Interviewer: The target is transcription factor Pcc1 from the Asgard group.

Target sequence: MRVNEMRVQAINSIDMTLKFQLSDSKTCNLLYDALALESGYNPNDRAQAQLKIYNNLLILEIHAKDPISARASINSFMKWIDLSLQIISITGKNKI

Starting nanobody, numbered sequentially like the target: EVQLVESGGGLVQAGGSLRLSCVASGISIERHVLAWYRQPPGNERDWVATIVSERTKYADSVKGRFTVSRDNAKNTLYLQMNSLEPEDTATYYCWDNQNRIWGQGTLVTVSS

Computed backbone of the complex, before any changes:
């Protein structure tokens, strides 16, 4: 996009914190276990994520170098969360 | 105050084995996403392996040769490296994803 190519000041970093309040710690732990491995750090990635858990609260922190990477990371994690909740629903509340 | 300290690196002949340790202090690593990375001489830091709880994931280049494990009682992350090749020569770093902390690194040199 030509406007972005000519800009002197572009967005160089985006820090996002998403908090998911779950109804119970069991569901929260299941989501954490399903997503944690995908939150690994790679120093060459344009977006990095940390996943933290406190009782029924799941915290997703995303650190991205540009809006495209931020959107991609959010979309990926939201898709993984949605899939994980569908699996939990199918298994009738049991661990996956 | 929070530190990760790697040890166990050294010089080893091709085909040999080494076990690296990463001792954490000032934090508990239980339930953390922990990883090993390596930086070959003159190259960027590459991902090697990740562990969280009982789940592990490995880079293709080390699958079947390296095993990551943890001992929560000792607050320690391990990397068992078998069938070492000269291409495994690198400084190995441990990483705690939750705290975004690197260790200082430990050098592994594999001679042919």
């Amino acid at each position: 996009m030509r406007v972005n190519e000519m800009r002197v000041q572009a967005i160089n970093s985006i820090d996002m914190t998403l908090k998911f309040q779950l109804s119970d710690s069991k569901t929260c732990n299941l989501l954490y276990d399903a997503l944690a491995l995908e939150s690994g750090y790679n120093p060459n990635d344009r977006a990095q994520a940390q996943l933290k858990i406190y009782n029924n609260l799941l915290i997703l922190e995303i650190h991205a170098k540009d809006p495209i990477s931020a959107r991609a990371s959010i979309n990926s994690f939201m898709k993984w969360i949605d899939l994980s909740l569908q699996i939990i629903s199918i298994t009738g509340k049991n661990k996956i | 105050e929070v530190q990760l300290v790697e040890s166990g690196g050294g010089l080893v002949q091709a085909g040999g084995s080494l076990r690296l340790s990463c001792v954490a202090s000032g934090i508990s690593i239980e339930r953390h996403v922990l990883a090993w990375y390596r930086q070959p001489p003159g190259n960027e830091r590459d991902w090697v392996a990740t562990i969280v709880s009982e789940r592990t994931k490995y880079a293709d280049s080390v699958k079947g040769r390296f095993t990551v494990s943890r001992d929560n009682a000792k607050n320690t992350l391990y990397l068992q490296m078998n069938s070492l090749e000269p291409e495994d020569t690198a400084t190995y770093y441990c990483w705690d994803n939750q705290n975004r902390i690197w260790g200082q690194g430990t050098l592994v040199t594999v001679s042919s």

Designer: Every structure and binding effect here is a computer prediction, not a measurement.

Interviewer: The first round is p.Thr50Ile, in the nanobody's CDR2, where threonine rests against target Leu37. What happens?

Designer: Predicted binding is sharply reduced, and no reliable pose emerges. Isoleucine normally suits a leucine neighbor, so perhaps space is tight or the hydroxyl matters.

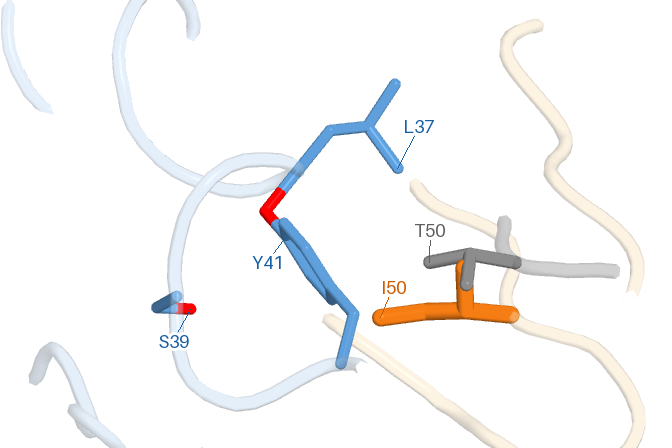
p.Thr50Ile near target Leu37, Ser39 and Tyr41, with the old side chain gray, the new one orange and target residues blue. These views use one predicted model apiece and draw its polar contacts as dashes; the description keeps to bonds found in a majority of the models.

Interviewer: What about p.Arg55Leu with p.Asn97Glu? Arg55 in CDR2 hydrogen-bonds to target Asp33's backbone, and Asn97 in CDR3 to the backbones of target Ser39 and Ala49.

Designer: The pair scores far below the start, with no dependable placement. Neither new side chain can ordinarily donate a hydrogen bond, though either could be responsible.

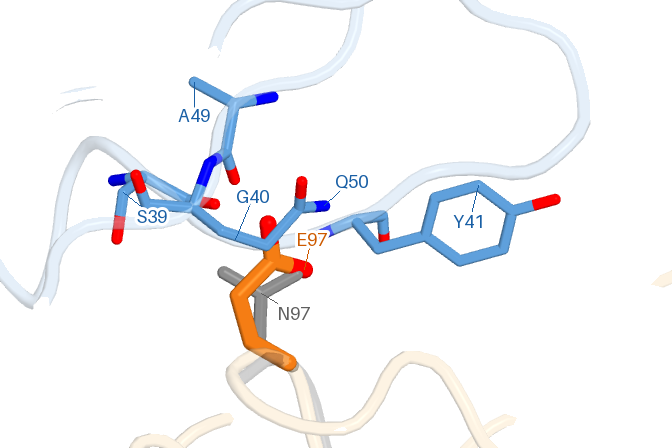
p.Asn97Glu overlaid on the earlier pose, near target Ser39, Ala49 and Gln50.

Interviewer: And p.Val33Gly, in CDR1? The valine lies against target Ala36.

Designer: A large predicted loss, leaving the pose uncertain. Glycine probably opens a gap against the target helix and loosens the loop.

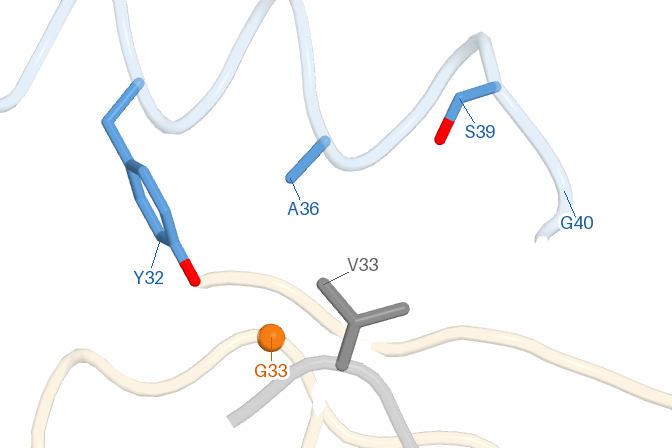
p.Val33Gly near target Tyr32 and Ala36.

Interviewer: Next come p.Arg31Thr and p.Arg100Met. Arg31 in CDR1 hydrogen-bonds to target Asn29 and Tyr32 and forms a salt bridge with Asp33. Arg100 in CDR3 touches target Gln50 and hydrogen-bonds to His63.

Designer: The calculation strongly disfavors them and finds no convincing complex. Polar contacts are at stake at both sites, so the cause is unresolved.

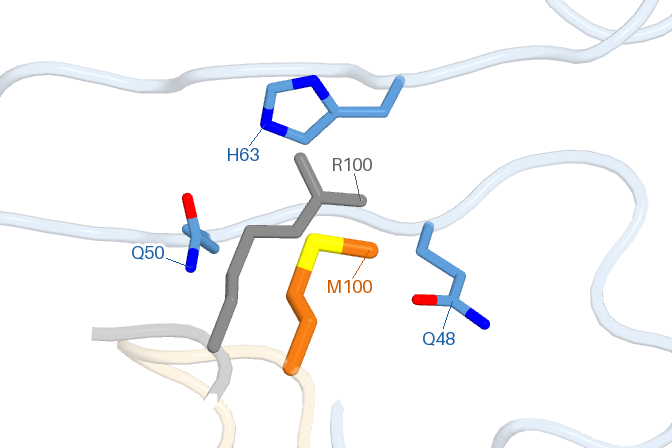
p.Arg100Met near target Gln48, Gln50 and His63.

Interviewer: How do p.Ala35Arg and p.Arg55Lys fare? Ala35 in CDR1 has no consistent partner, while Arg55 bonds to target Asp33's backbone.

Designer: Predicted binding is improved, making this the current lead. Arg35 hydrogen-bonds to target Ser39 and the Gly40 backbone and leans on Tyr41. Lys55 lies against target Asp33 and Leu37, and nearby nanobody Ser53 gains a bond to that aspartate. Arginine's reach into the target loop plausibly helps, but the replacements share the credit.

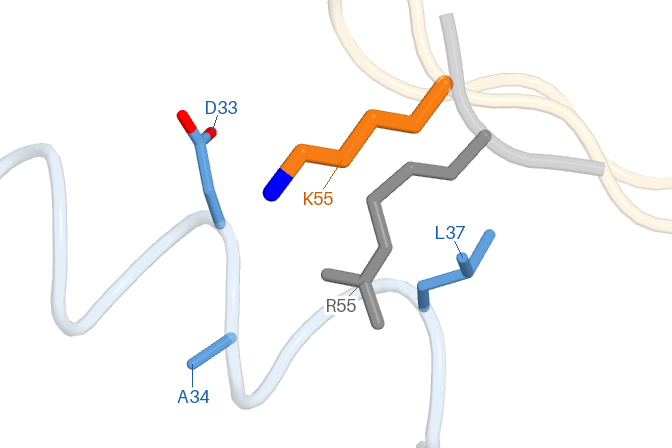
p.Arg55Lys near target Asp33, Ala34 and Leu37.

Interviewer: Then p.Val52Leu with p.Arg100Pro? Val52 in CDR2 nestles against target Tyr32, Ala36 and Leu37, and Arg100 meets target Gln50 and His63.

Designer: The variant scores far below the current lead and lacks a trustworthy pose. Leucine may crowd the helix, or proline may distort CDR3.

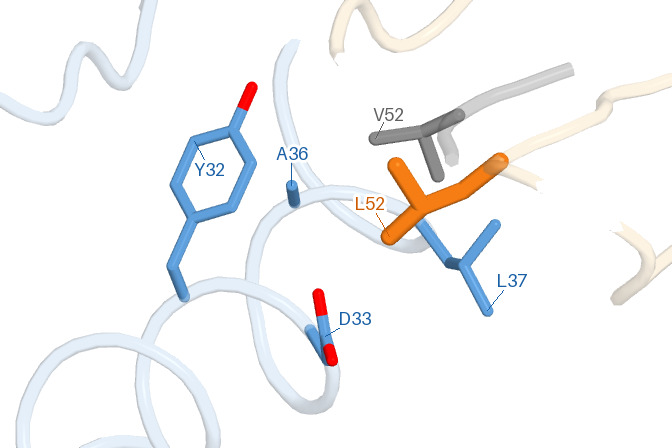
p.Val52Leu near target Tyr32, Ala36 and Leu37.

Interviewer: What of p.Gln98Trp with p.Arg100Lys, both in CDR3? Gln98 hydrogen-bonds to target Tyr32 and the Leu51 backbone, and Arg100 still reaches target Gln50 and His63.

Designer: A predicted gain, and both are carried forward. Trp98 spreads over target Lys52, Ile53 and Tyr54, with a backbone hydrogen bond to Gln50. Lys100 keeps only target Gln50. Nanobody Asn97 gains a bond to target Leu51's backbone, while Ser53 loses its bond. The broad ring may suit this strand, though this round cannot separate the replacements.

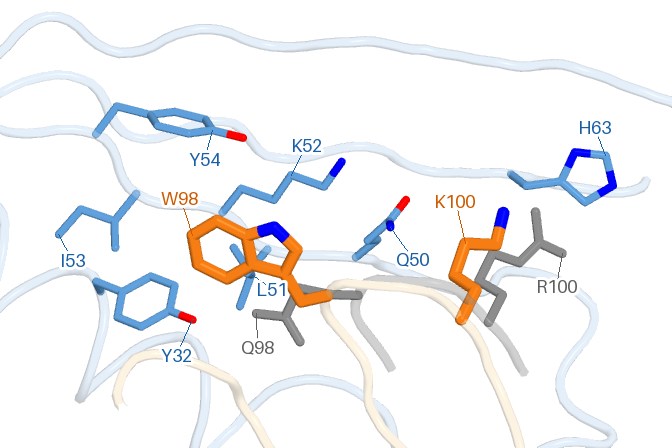
p.Gln98Trp and p.Arg100Lys near target Gln50, Lys52, Ile53, Tyr54 and His63.

Interviewer: And p.Arg31Asn? The arginine engages target Asn29, Tyr32 and Asp33.

Designer: It is superior by the score and becomes the current lead. Asn31 keeps only the backbone hydrogen bond to target Tyr32, so the salt bridge is dispensable. Elsewhere, Val33 gains a backbone bond to target Tyr32, Arg35 trades target Ser39 for the Ala36 backbone, and framework Glu44 meets target Asn44. A shorter side chain may let CDR1 settle more closely.

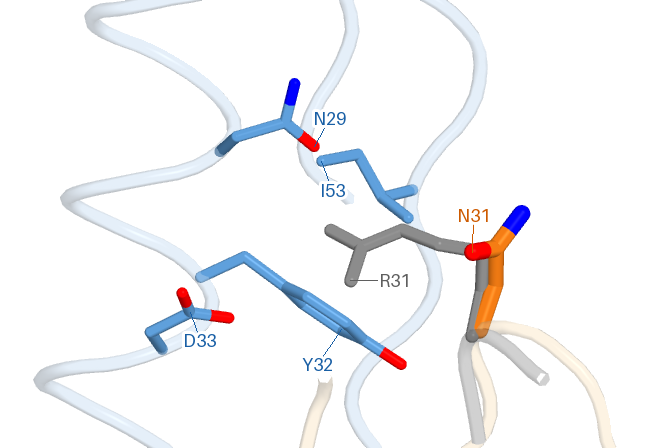
p.Arg31Asn near target Asn29, Tyr32 and Asp33.

Interviewer: What does p.Lys100Arg do? The lysine touches target Gln50.

Designer: Predicted binding is essentially unchanged, so lysine stays. Arginine regains target His63, while contacts elsewhere come and go. This suggests tryptophan drove the earlier paired gain.

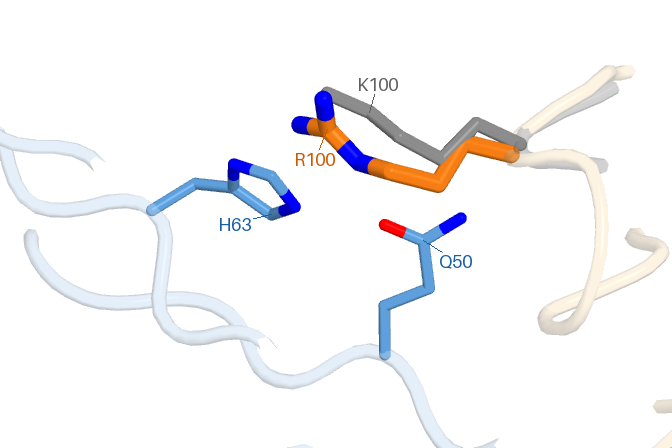
p.Lys100Arg near target Gln50 and His63.

Interviewer: Now p.Asn31Thr with p.Thr56Arg. Asn31 bonds to target Tyr32 through its backbone, and Thr56 in CDR2 only grazes target Leu37.

Designer: Predicted binding is greatly reduced, with no settled pose. Branched threonine might strain CDR1, or arginine might disturb CDR2. The contacts do not explain it.

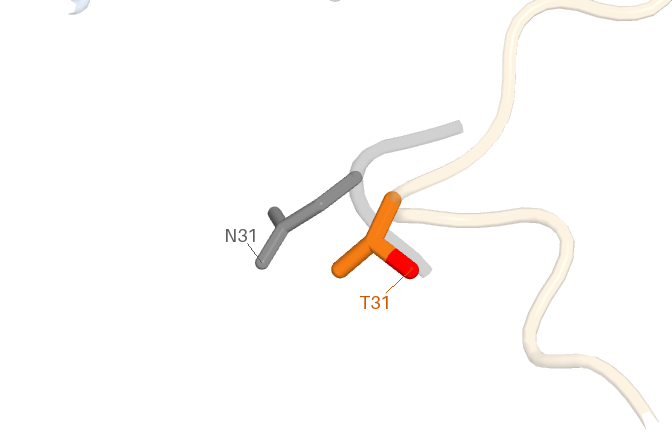
p.Asn31Thr, with no target residue close enough to draw.

Interviewer: How about p.Arg35Phe with p.Trp98Gln? Arg35 bonds to the backbones of target Ala36 and Gly40 and touches Tyr41. Trp98 covers target Lys52 through Tyr54.

Designer: They are far inferior by the score, and the binding mode is unclear. Phenylalanine cannot supply arginine's hydrogen bonds, and glutamine offers less surface. Earlier designs held a pose with Gln98, which casts some suspicion on phenylalanine.

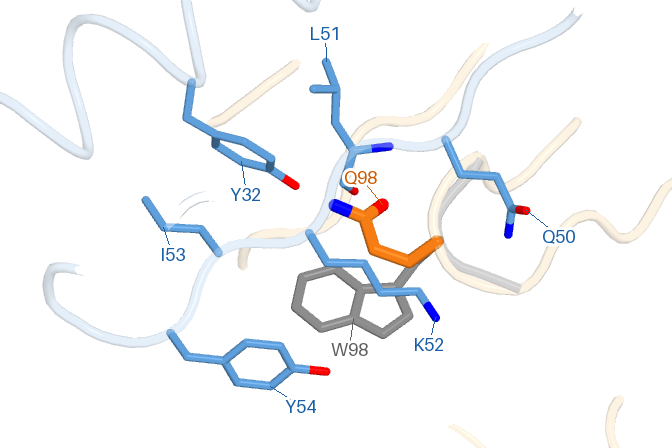
p.Trp98Gln overlaid on the earlier pose, near target Lys52, Ile53 and Tyr54.

Interviewer: And p.Val33Tyr with p.Asn99Leu? Val33 fits against target Tyr32 and Ala36, while Asn99 in CDR3 just brushes target Gln50.

Designer: A heavy predicted loss, without a credible complex. Tyrosine may be too large for valine's space, although leucine could contribute.

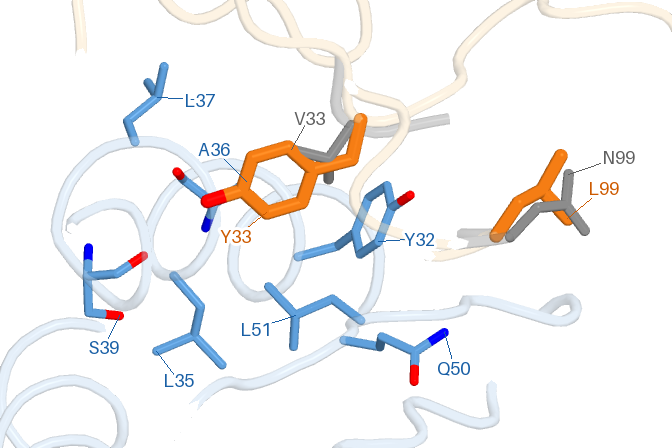
p.Val33Tyr and p.Asn99Leu overlaid on the earlier pose, near target Tyr32, Ala36 and Gln50.

Interviewer: What follows from p.Asn97Gln? Asn97 hydrogen-bonds to the backbones of target Ala49 and Leu51, and its own backbone bonds to target Gln50.

Designer: It is strongly disfavored by the calculation, which cannot place the nanobody reliably. The amide remains, but an extra methylene probably pushes it out of register with the strand.

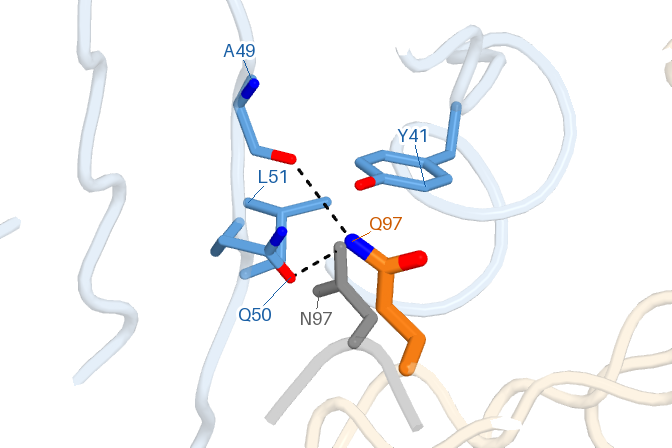
p.Asn97Gln near target Ala49, Gln50 and Leu51.

Interviewer: And p.Asn31Ser, where asparagine's backbone bonds to target Tyr32?

Designer: It scores about level with the current lead, which keeps asparagine. Serine makes the same bond, as expected for a contact that needs no particular side chain.

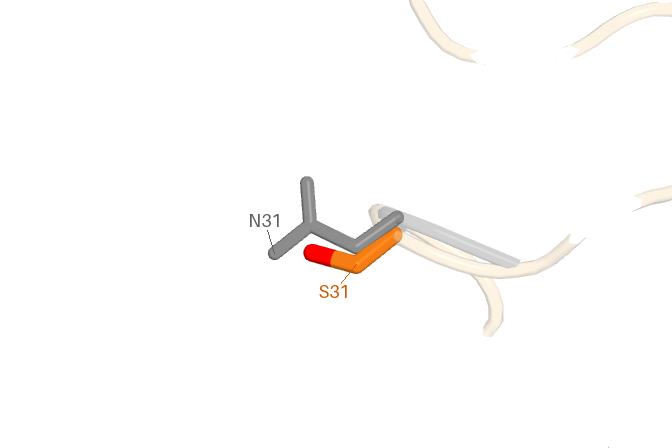
p.Asn31Ser, with no target residue near enough to show.

Interviewer: Take p.Lys55His with p.Lys57Phe. In the current lead these CDR2 lysines flank target Leu37 and form salt bridges with target Asp33 and Glu38, respectively.

Designer: Predicted binding is steeply reduced, and the pose becomes doubtful. Phenylalanine is uncharged and histidine mostly so, which probably leaves this acidic helix face without partners.

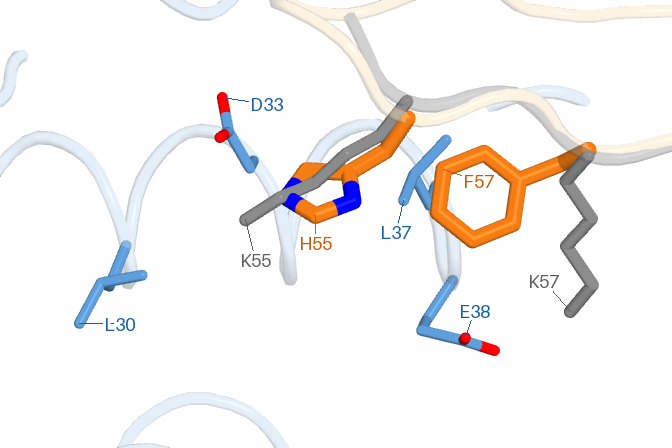
p.Lys55His and p.Lys57Phe overlaid on the earlier pose, near target Asp33, Leu37 and Glu38.

Interviewer: What about p.Trp98Arg? The ring lies across target Lys52, Ile53 and Tyr54.

Designer: It scores far lower, with no firm placement. Arginine lacks the broad aromatic face and may be repelled by target Lys52.

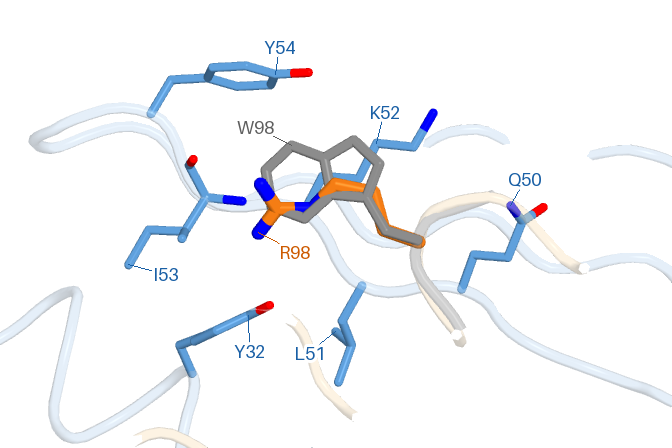
p.Trp98Arg overlaid on the earlier pose, near target Lys52, Ile53 and Tyr54.

Interviewer: Then p.Val33Leu with p.Arg35Lys? Val33 touches target Tyr32 and Ala36, and Arg35 engages target Ala36, Gly40 and Tyr41.

Designer: The calculation heavily disfavors the pair and yields no reliable pose. Both changes look conservative, but leucine alters the shape, and lysine cannot span backbone oxygens as arginine's forked tip can. Either might matter.

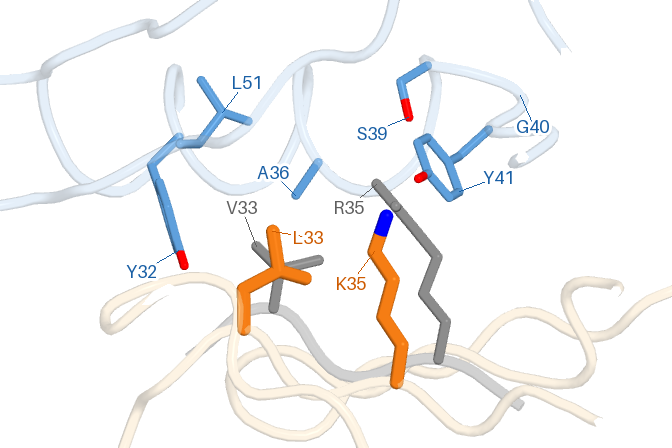
p.Val33Leu and p.Arg35Lys near target Tyr32, Ala36, Gly40 and Tyr41.

Interviewer: And p.Trp98Tyr with p.Lys100Thr? Trp98 spans target Lys52 through Tyr54, and Lys100 touches target Gln50.

Designer: A plain predicted loss, though a pose survives. Thr100 still meets target Gln50, but Tyr98 keeps only target Lys52. The smaller ring's reduced coverage is the likelier cause, though it is not isolated.

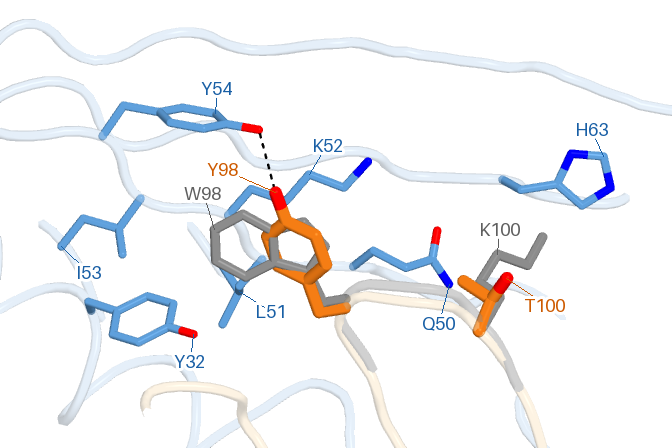
p.Trp98Tyr and p.Lys100Thr near target Gln50, Lys52, Ile53 and Tyr54.

Interviewer: How do p.Ser53Gly and p.Asn99Arg fare? In the current lead, Ser53 again hydrogen-bonds to target Asp33, and Asn99 skims target Gln50.

Designer: They score far below it, with no convincing pose. Glycine removes the bonding hydroxyl, and arginine adds bulk and charge to CDR3. Neither can be singled out.

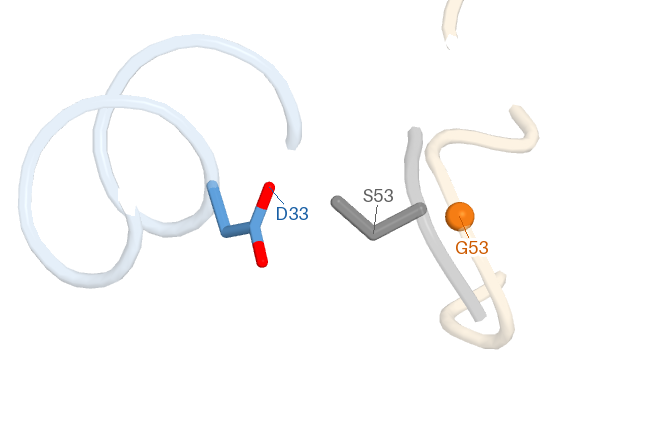
p.Ser53Gly near target Asp33.

Interviewer: Which design comes out best overall?

Designer: The one carrying p.Arg31Asn, p.Ala35Arg, p.Arg55Lys, p.Gln98Trp and p.Arg100Lys. It scores far above the start, and its interface is predicted with confidence.

Final sequence: EVQLVESGGGLVQAGGSLRLSCVASGISIENHVLRWYRQPPGNERDWVATIVSEKTKYADSVKGRFTVSRDNAKNTLYLQMNSLEPEDTATYYCWDNWNKIWGQGTLVTVSS

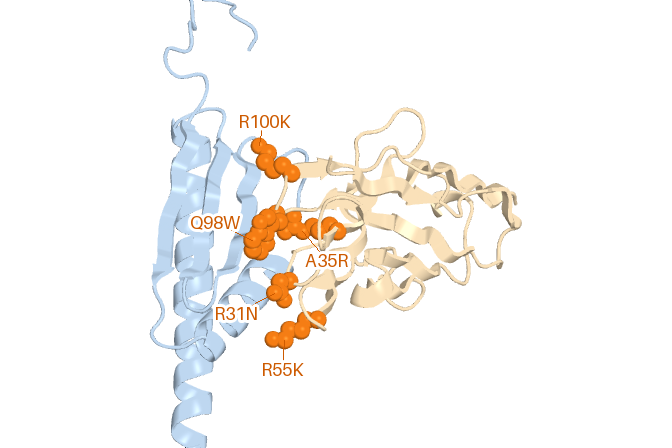
The final complex, with the target pale blue, the nanobody pale orange and side chains that differ from the start as orange spheres.

Interviewer: What does this target want from a binder?

Designer: Against the target helix, around Tyr32, Ala36 and Leu37, the predictions favor compact side chains: nanobody Val33, Thr50 and Val52. Target Asp33 and Glu38 are met by nanobody Ser53, Lys55 and Lys57. At nanobody position 31, where the backbone makes the contact, asparagine or serine serves.

For the target loop around Gly40 and Tyr41, they favor nanobody Arg35, supported by framework Tyr37 and Trp47. Along the target strand from Ala49 to Tyr54, they favor Asn97 for its precise reach and Trp98 for its broad ring, with lysine or arginine at 100.

The clearest things to avoid are glycine at nanobody position 33, isoleucine at 50, glutamine at 97 and arginine at 98. Paired replacements also caution, less conclusively, against enlarging the valines, replacing Arg35 or stripping positive charge from CDR2.